Interviewer: The target is Altered inheritance rate of mitochondria protein 29.

Target sequence: MNSTKRLKMSTTFHDYDLEEPLTSNARPLKNSVITIRVIKSFPYRNVKNIVLHDYDLADKTAKDLFNDVLNKIQNEGSFRPFRNVKFDTLKIYTHAHGSKTVNLVINFDHDDDWTLDIENDKKKLFEYGIENETEISLFNKEDYLRFKENPEEKW

Starting binder: GLSEEEQVIEYIINRGVELLKRKGVDKSEEELRALFKKDLLEANRLMNKYGFLNELNEEDAEYYDKFQKIIEKRDKQQ

Predicted starting complex, target first:
């Protein structure tokens, strides 16, 4: 398990010992690379990644991210198998440290604090603790809850 | 010739074997093909474990959609 960073992001400001905006380090925050793991099916592990380059975590909200990703799914032909899923949930994936091997397709912990509010158009992505190289899962909540109760993978 | 279902399976197996060889899986191409033809659910599992869907272009995705329906049908027979 690769738990490299807490998503509360207090370490970003404290690590740099700065109270000012991170303009001198703006490339990671304002020009981040993040990965969205689009999940059609948990049991069959139908997962396809969208890599967002030069993504402004200081300006984009969860609502922006949700719409940007849905737009890519609709417009990129390789996502055709994923277009019949009602995507409604974004949850930070970036690895749970320790004993979560049974849920490799998705992390089952942190439901309360790693789920993004996709209707929120004010809270910026960095405020959720999202940083450069963060991985976030996109899925249907009902499918997730059903899988969480009986996590048998069919792949 | 091959049936439509058999064409879908053959197409996807070819792509999956290519992927697994690139990922360094310690089995020969012939061994992988034999395994996949014997057990499509296992083939799907191994391919997806190695990120198969990330490797598909638009045409591949169309075939995979059909392949997924085949394996789901066989899975429901359990």

Every structure and outcome here is predicted, and none is measured.

What does the binder mutation L56M do in the first trial?

Designer: It leaves predicted binding about the same, so the starting design remains the reference, our best so far. The loop leucine only grazes target K48 and S78. Methionine rests against target P81, but binder L53 loses target F82, and binder Q68 loses its hydrogen bond to target N46. The gain and losses may cancel.

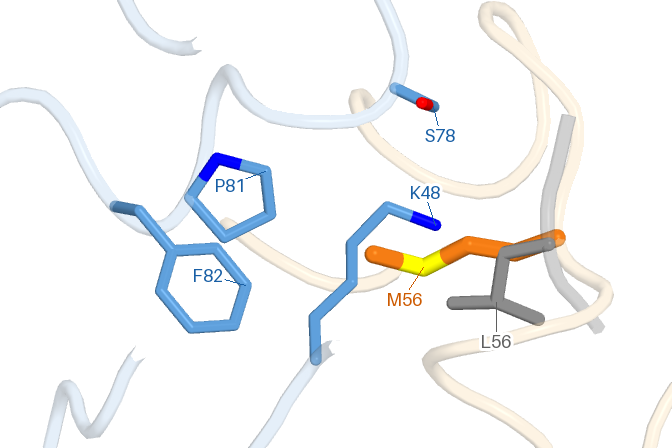
L56M near target K48, S78, P81 and F82, with the old side chain gray, the new one orange and target residues blue. These views use one predicted model apiece and draw its polar contacts as dashes; some don't hold up in repeat predictions, and the text doesn't count them.

Interviewer: What about E42F/R45F?

Designer: The pair comes out ahead in the prediction and becomes the reference. In helix 3, position 42 goes from having no steady partner to lying against target W155, while position 45 keeps W155 and adds target E153. Binder L41 also picks up target Y44. Aromatic rings plausibly suit the tryptophan's broad face, though neither mutation can be credited alone.

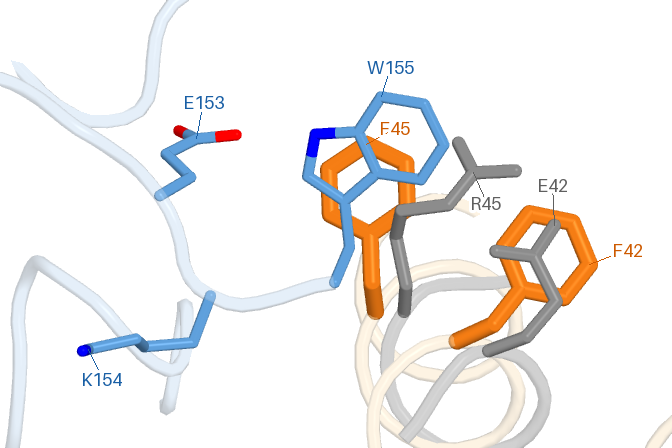
E42F/R45F beside target E153, K154 and W155.

Interviewer: And F45Y?

Designer: The prediction is roughly level, and F45 stays. Tyrosine retains the contact with target W155 but not with E153, and its added hydroxyl brings no evident benefit.

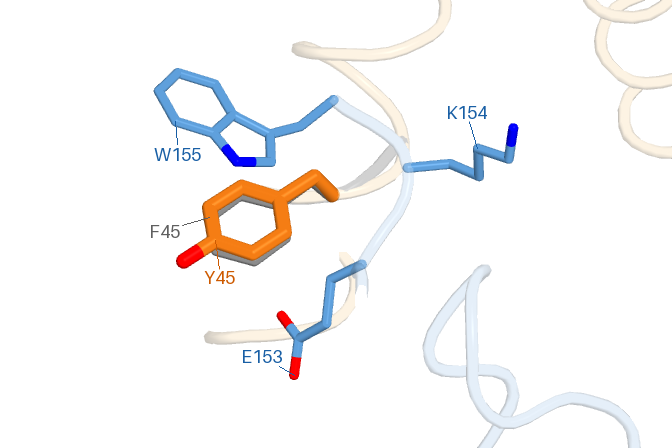
F45Y with target E153, K154 and W155.

Interviewer: How does L53E/D75H fare?

Designer: It comes out far behind in the prediction, with no reliable placement on the target. In the reference, loop residue L53 nestles against target N46, V47 and F82, its backbone hydrogen-bonded to target K48. D75, in helix 4, makes a hydrogen bond to target Y44 and a salt bridge to target K154. Putting charge in a greasy contact or removing the bridging acid could each be costly.

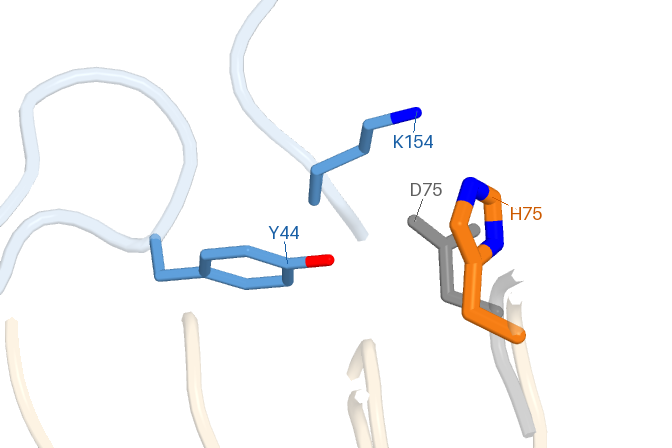
D75H near target Y44 and K154, with the variant overlaid on the reference pose.

Interviewer: What happens with L41K/N57T?

Designer: Predicted binding weakens sharply. Binder L41, in helix 3, sits against target Y44 and W155, which lysine merely brushes, and binder D75 loses its salt bridge to target K154. Loop position 57 hardly reaches target S78 with either side chain. I suspect the lost leucine packing, but this trial doesn't separate the two.

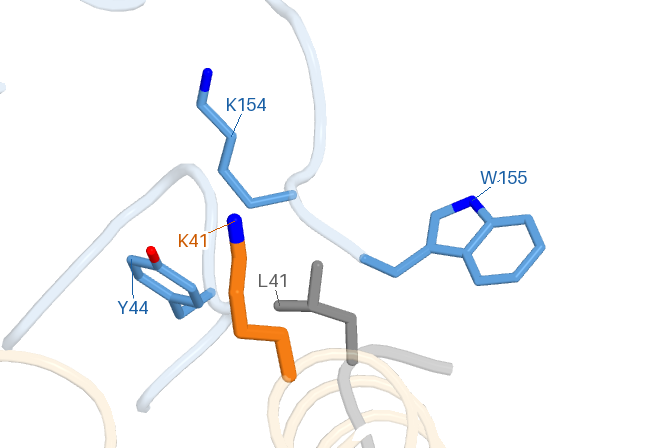
L41K among target Y44, K154 and W155.

Interviewer: What does N54G do?

Designer: It is predicted to weaken binding greatly. This loop asparagine lies against target N49 and hydrogen-bonds to its backbone, whereas the variant has no dependable bound arrangement. Glycine removes the side chain and adds flexibility, and either might unsettle the loop.

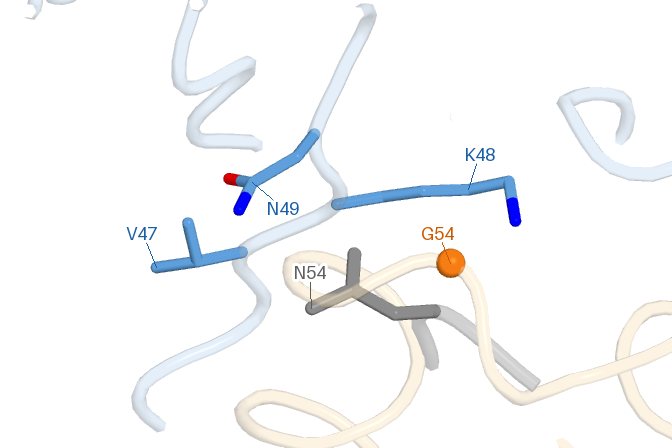
N54G superimposed on the reference pose, beside target V47, K48 and N49.

Interviewer: And E58L/E72F?

Designer: That pair falls far behind in the prediction. Both helix 4 positions keep a partner, target G77 for 58 and target Y44 for 72, but the salt bridge from E58 to target R80 disappears. Binder L41 and I71 also lose Y44. Binder F45 trades target E153 for target R45 and K154, and binder Y64 gains target P81, apparently too little to compensate.

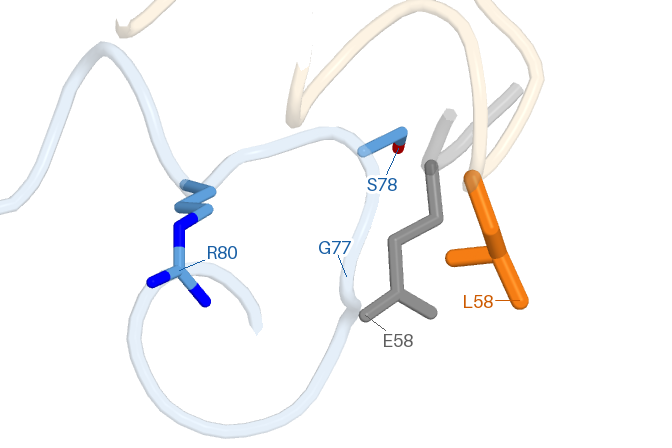
E58L with target G77, S78 and R80.

Interviewer: What comes of N48Y?

Designer: It comes out behind in the prediction. From helix 3, asparagine hydrogen-bonds to the backbone of target Y44 and R45. Tyrosine leans on target R45 and V47 without those bonds. Although other packing appears nearby, binder L41 loses target W155 and binder F45 loses target E153. Bulk seems a poor substitute for backbone hydrogen bonds here.

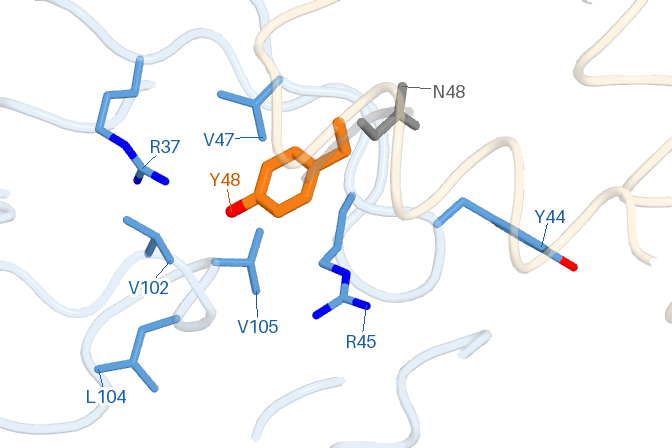
N48Y and surrounding target residues, including Y44, R45 and V47.

Interviewer: How about N54R/L56N?

Designer: Binding is predicted to be much weaker, and the variant cannot be placed with confidence. Binder L56 only skims the target, while N54 bonds to the backbone of target N49. Given the N54G result, losing that asparagine is the likelier cause.

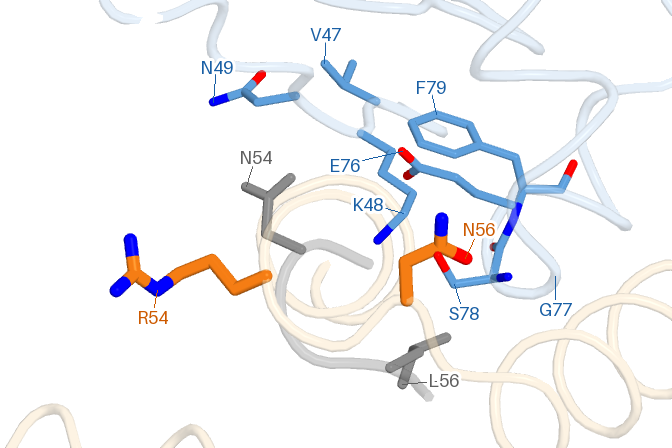
N54R/L56N overlaid on the reference pose, with target residues including K48, N49 and S78.

Interviewer: What does the prediction say for L41I?

Designer: It puts the variant far behind. Leucine contacts target Y44 and W155, while isoleucine meets target K154 instead. Both are hydrophobic and equal in size, but isoleucine branches closer to the backbone, which suggests that reaching the two rings depends on shape.

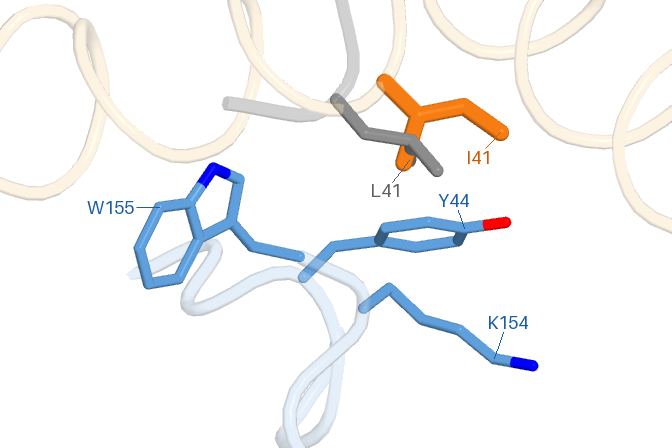
L41I beside target Y44, K154 and W155.

Interviewer: And for F45W?

Designer: This mutation is predicted to strengthen binding, and it joins F42 in the new reference. Tryptophan preserves phenylalanine's packing against target E153 and W155 and adds a hydrogen bond to E153. Its ring NH offers a donor that phenylalanine lacks, perhaps better positioned than tyrosine's hydroxyl.

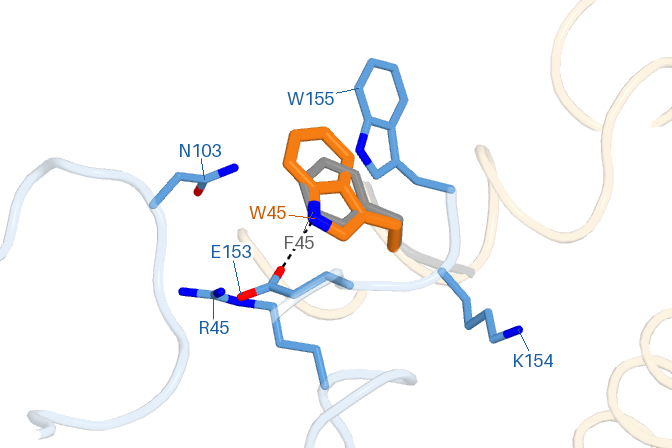
F45W with target R45, N103, E153, K154 and W155.

Interviewer: What is the effect of D75R?

Designer: Predicted binding drops steeply. Arginine still hydrogen-bonds to target Y44, but the salt bridge with target K154 gives way to two positive charges close together, so repulsion is a likely cause. Binder N44 also loses its bond to the Y44 backbone, and binder E72 loses its contact with that tyrosine.

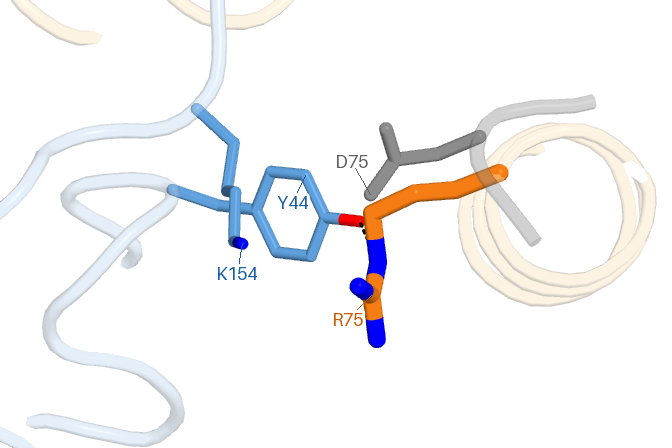
D75R next to target Y44 and K154.

Interviewer: How does F42E/N48K compare?

Designer: It trails far behind in the prediction, without a trustworthy bound structure. Position 42 returns to glutamate, giving up the ring that meets target W155. Position 48 gives up the asparagine that bonds to the backbone of target Y44 and R45. Both losses may matter.

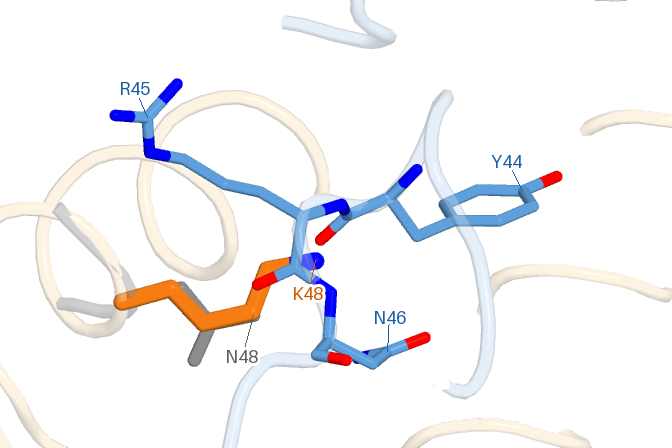
N48K from F42E/N48K, laid over the reference pose near target Y44, R45 and N46.

Interviewer: And N48K/D75E?

Designer: This too is predicted to weaken binding greatly, and its placement is uncertain. Glutamate keeps the negative charge that pairs with target K154, but on a longer side chain. The lysine shared with the previous trial casts suspicion on binder position 48, although neither trial tests it alone.

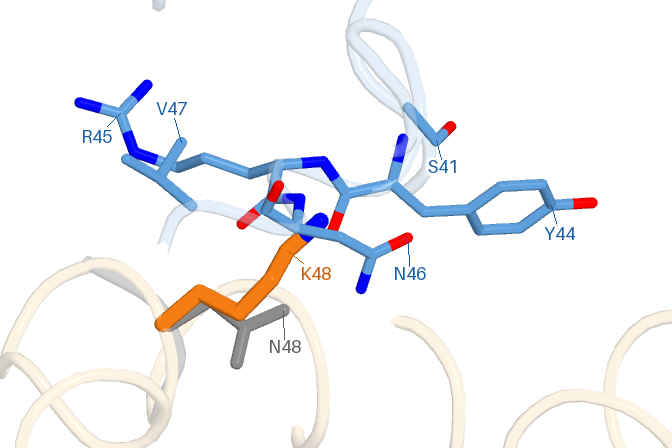
N48K from N48K/D75E, laid over the reference pose near target S41, Y44, R45, N46 and V47.

Interviewer: What happens with L53F?

Designer: It comes out far behind in the prediction. Phenylalanine keeps leucine's contacts with target N46, V47 and F82 and the backbone bond to target K48, and even adds packing against K48. The contacts don't explain the result.

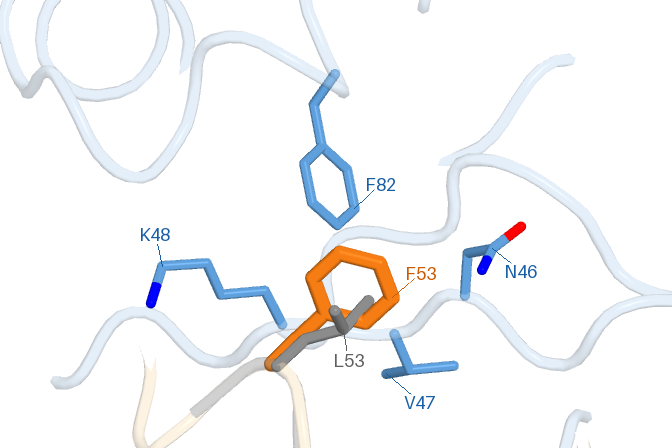
L53F among target N46, V47, K48 and F82.

Interviewer: What about E58H?

Designer: Expected binding is much weaker. Either side chain rests on target G77, and the only loss is binder D75's packing against target K154, which hardly explains so large an effect. Both replacements at position 58 remove a negative charge near target R80, so charge may matter, though the current reference shows no steady salt bridge there.

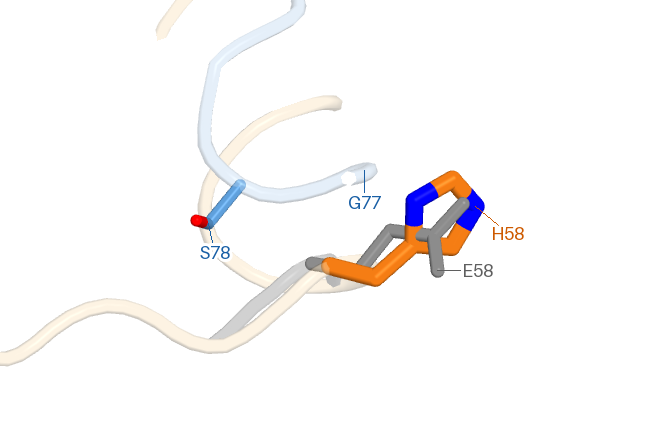
E58H beside target G77 and S78.

Interviewer: How does Q68F fare?

Designer: It comes out ahead in the prediction and is carried into the reference with F42 and W45. In helix 4, glutamine touches target Y44 and hydrogen-bonds to target N46. Phenylalanine gives up that bond but lies against target K40, Y44 and N46. Binder Y64 gains target P81, while binder I71 loses Y44. The ring's broader coverage appears to outweigh those losses.

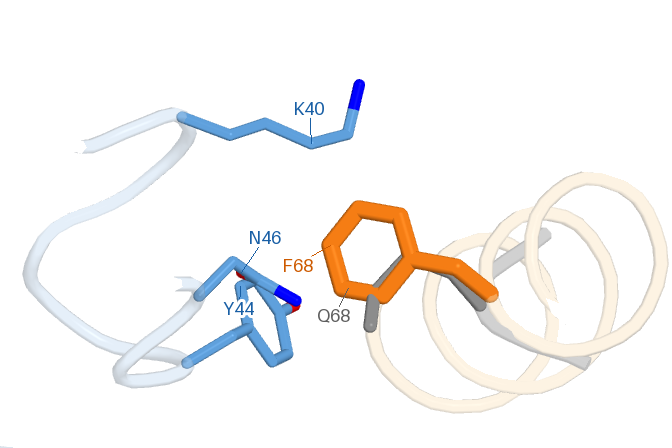
Q68F with target K40, Y44 and N46.

Interviewer: What does N44M do?

Designer: The prediction shows a large loss of binding and no reliable pose. Binder N44, in helix 3, hydrogen-bonds to the backbone of target Y44. Methionine has no amide to reproduce that bond, which may help locate the helix.

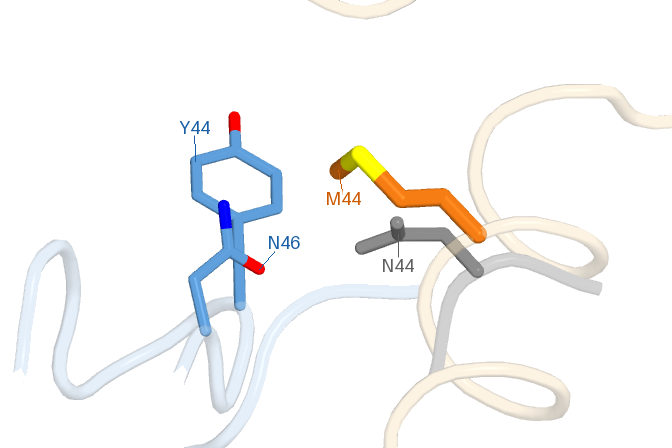
N44M superimposed on the reference pose, near target Y44 and N46.

Interviewer: And N48I/N54Y?

Designer: Together they land far behind in the prediction. Tyrosine keeps the bond to the backbone of target N49 and adds contact with target K48. Isoleucine touches target N46 but forfeits the backbone bonds to target Y44 and R45. Binder W45 loses target E153 and binder L53 loses target V47, and a new hydrogen bond from binder D39 to target W155 doesn't appear to compensate. The lost backbone bonds echo N48Y, but either mutation could contribute.

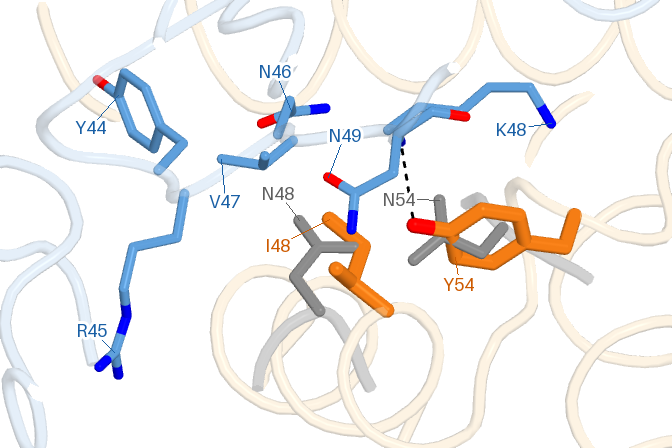
N48I/N54Y along target residues Y44 through N49.

Interviewer: Which design is best overall?

Designer: The one carrying E42F/R45W/Q68F, which comes out far ahead of the start in the prediction and has a confidently modelled interface.

Final binder: GLSEEEQVIEYIINRGVELLKRKGVDKSEEELRALFKKDLLFANWLMNKYGFLNELNEEDAEYYDKFFKIIEKRDKQQ

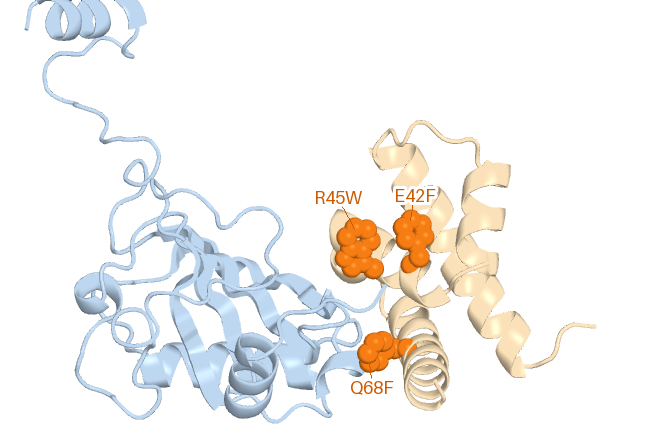
The final complex, with the target pale blue, the binder pale orange and side chains that differ from the start as orange spheres.

Interviewer: What does this target want from a binder?

Designer: The predictions favor aromatic packing around target W155 and Y44. Binder F42 and W45 cover W155, with W45 also hydrogen-bonding to target E153, while binder F68 spans target K40, Y44 and N46. Single mutations support W45 and F68, whereas the evidence for F42 comes only from pairs.

They also favor short polar side chains that bond to the target's backbone, namely the binder's asparagines at 44, 48 and 54. Leucine is preferred at binder 41, against target Y44 and W155, and at 53, against target V47 and F82. Helix 4 does best with aspartate at 75, facing target K154, and glutamate at 58, for less clear reasons.

They argue against a positive charge facing target K154, replacing those asparagines, or assuming that any hydrophobic residue will do. Even L41I and L53F are predicted to weaken binding greatly, so a ring or a similar side chain has to suit its particular site.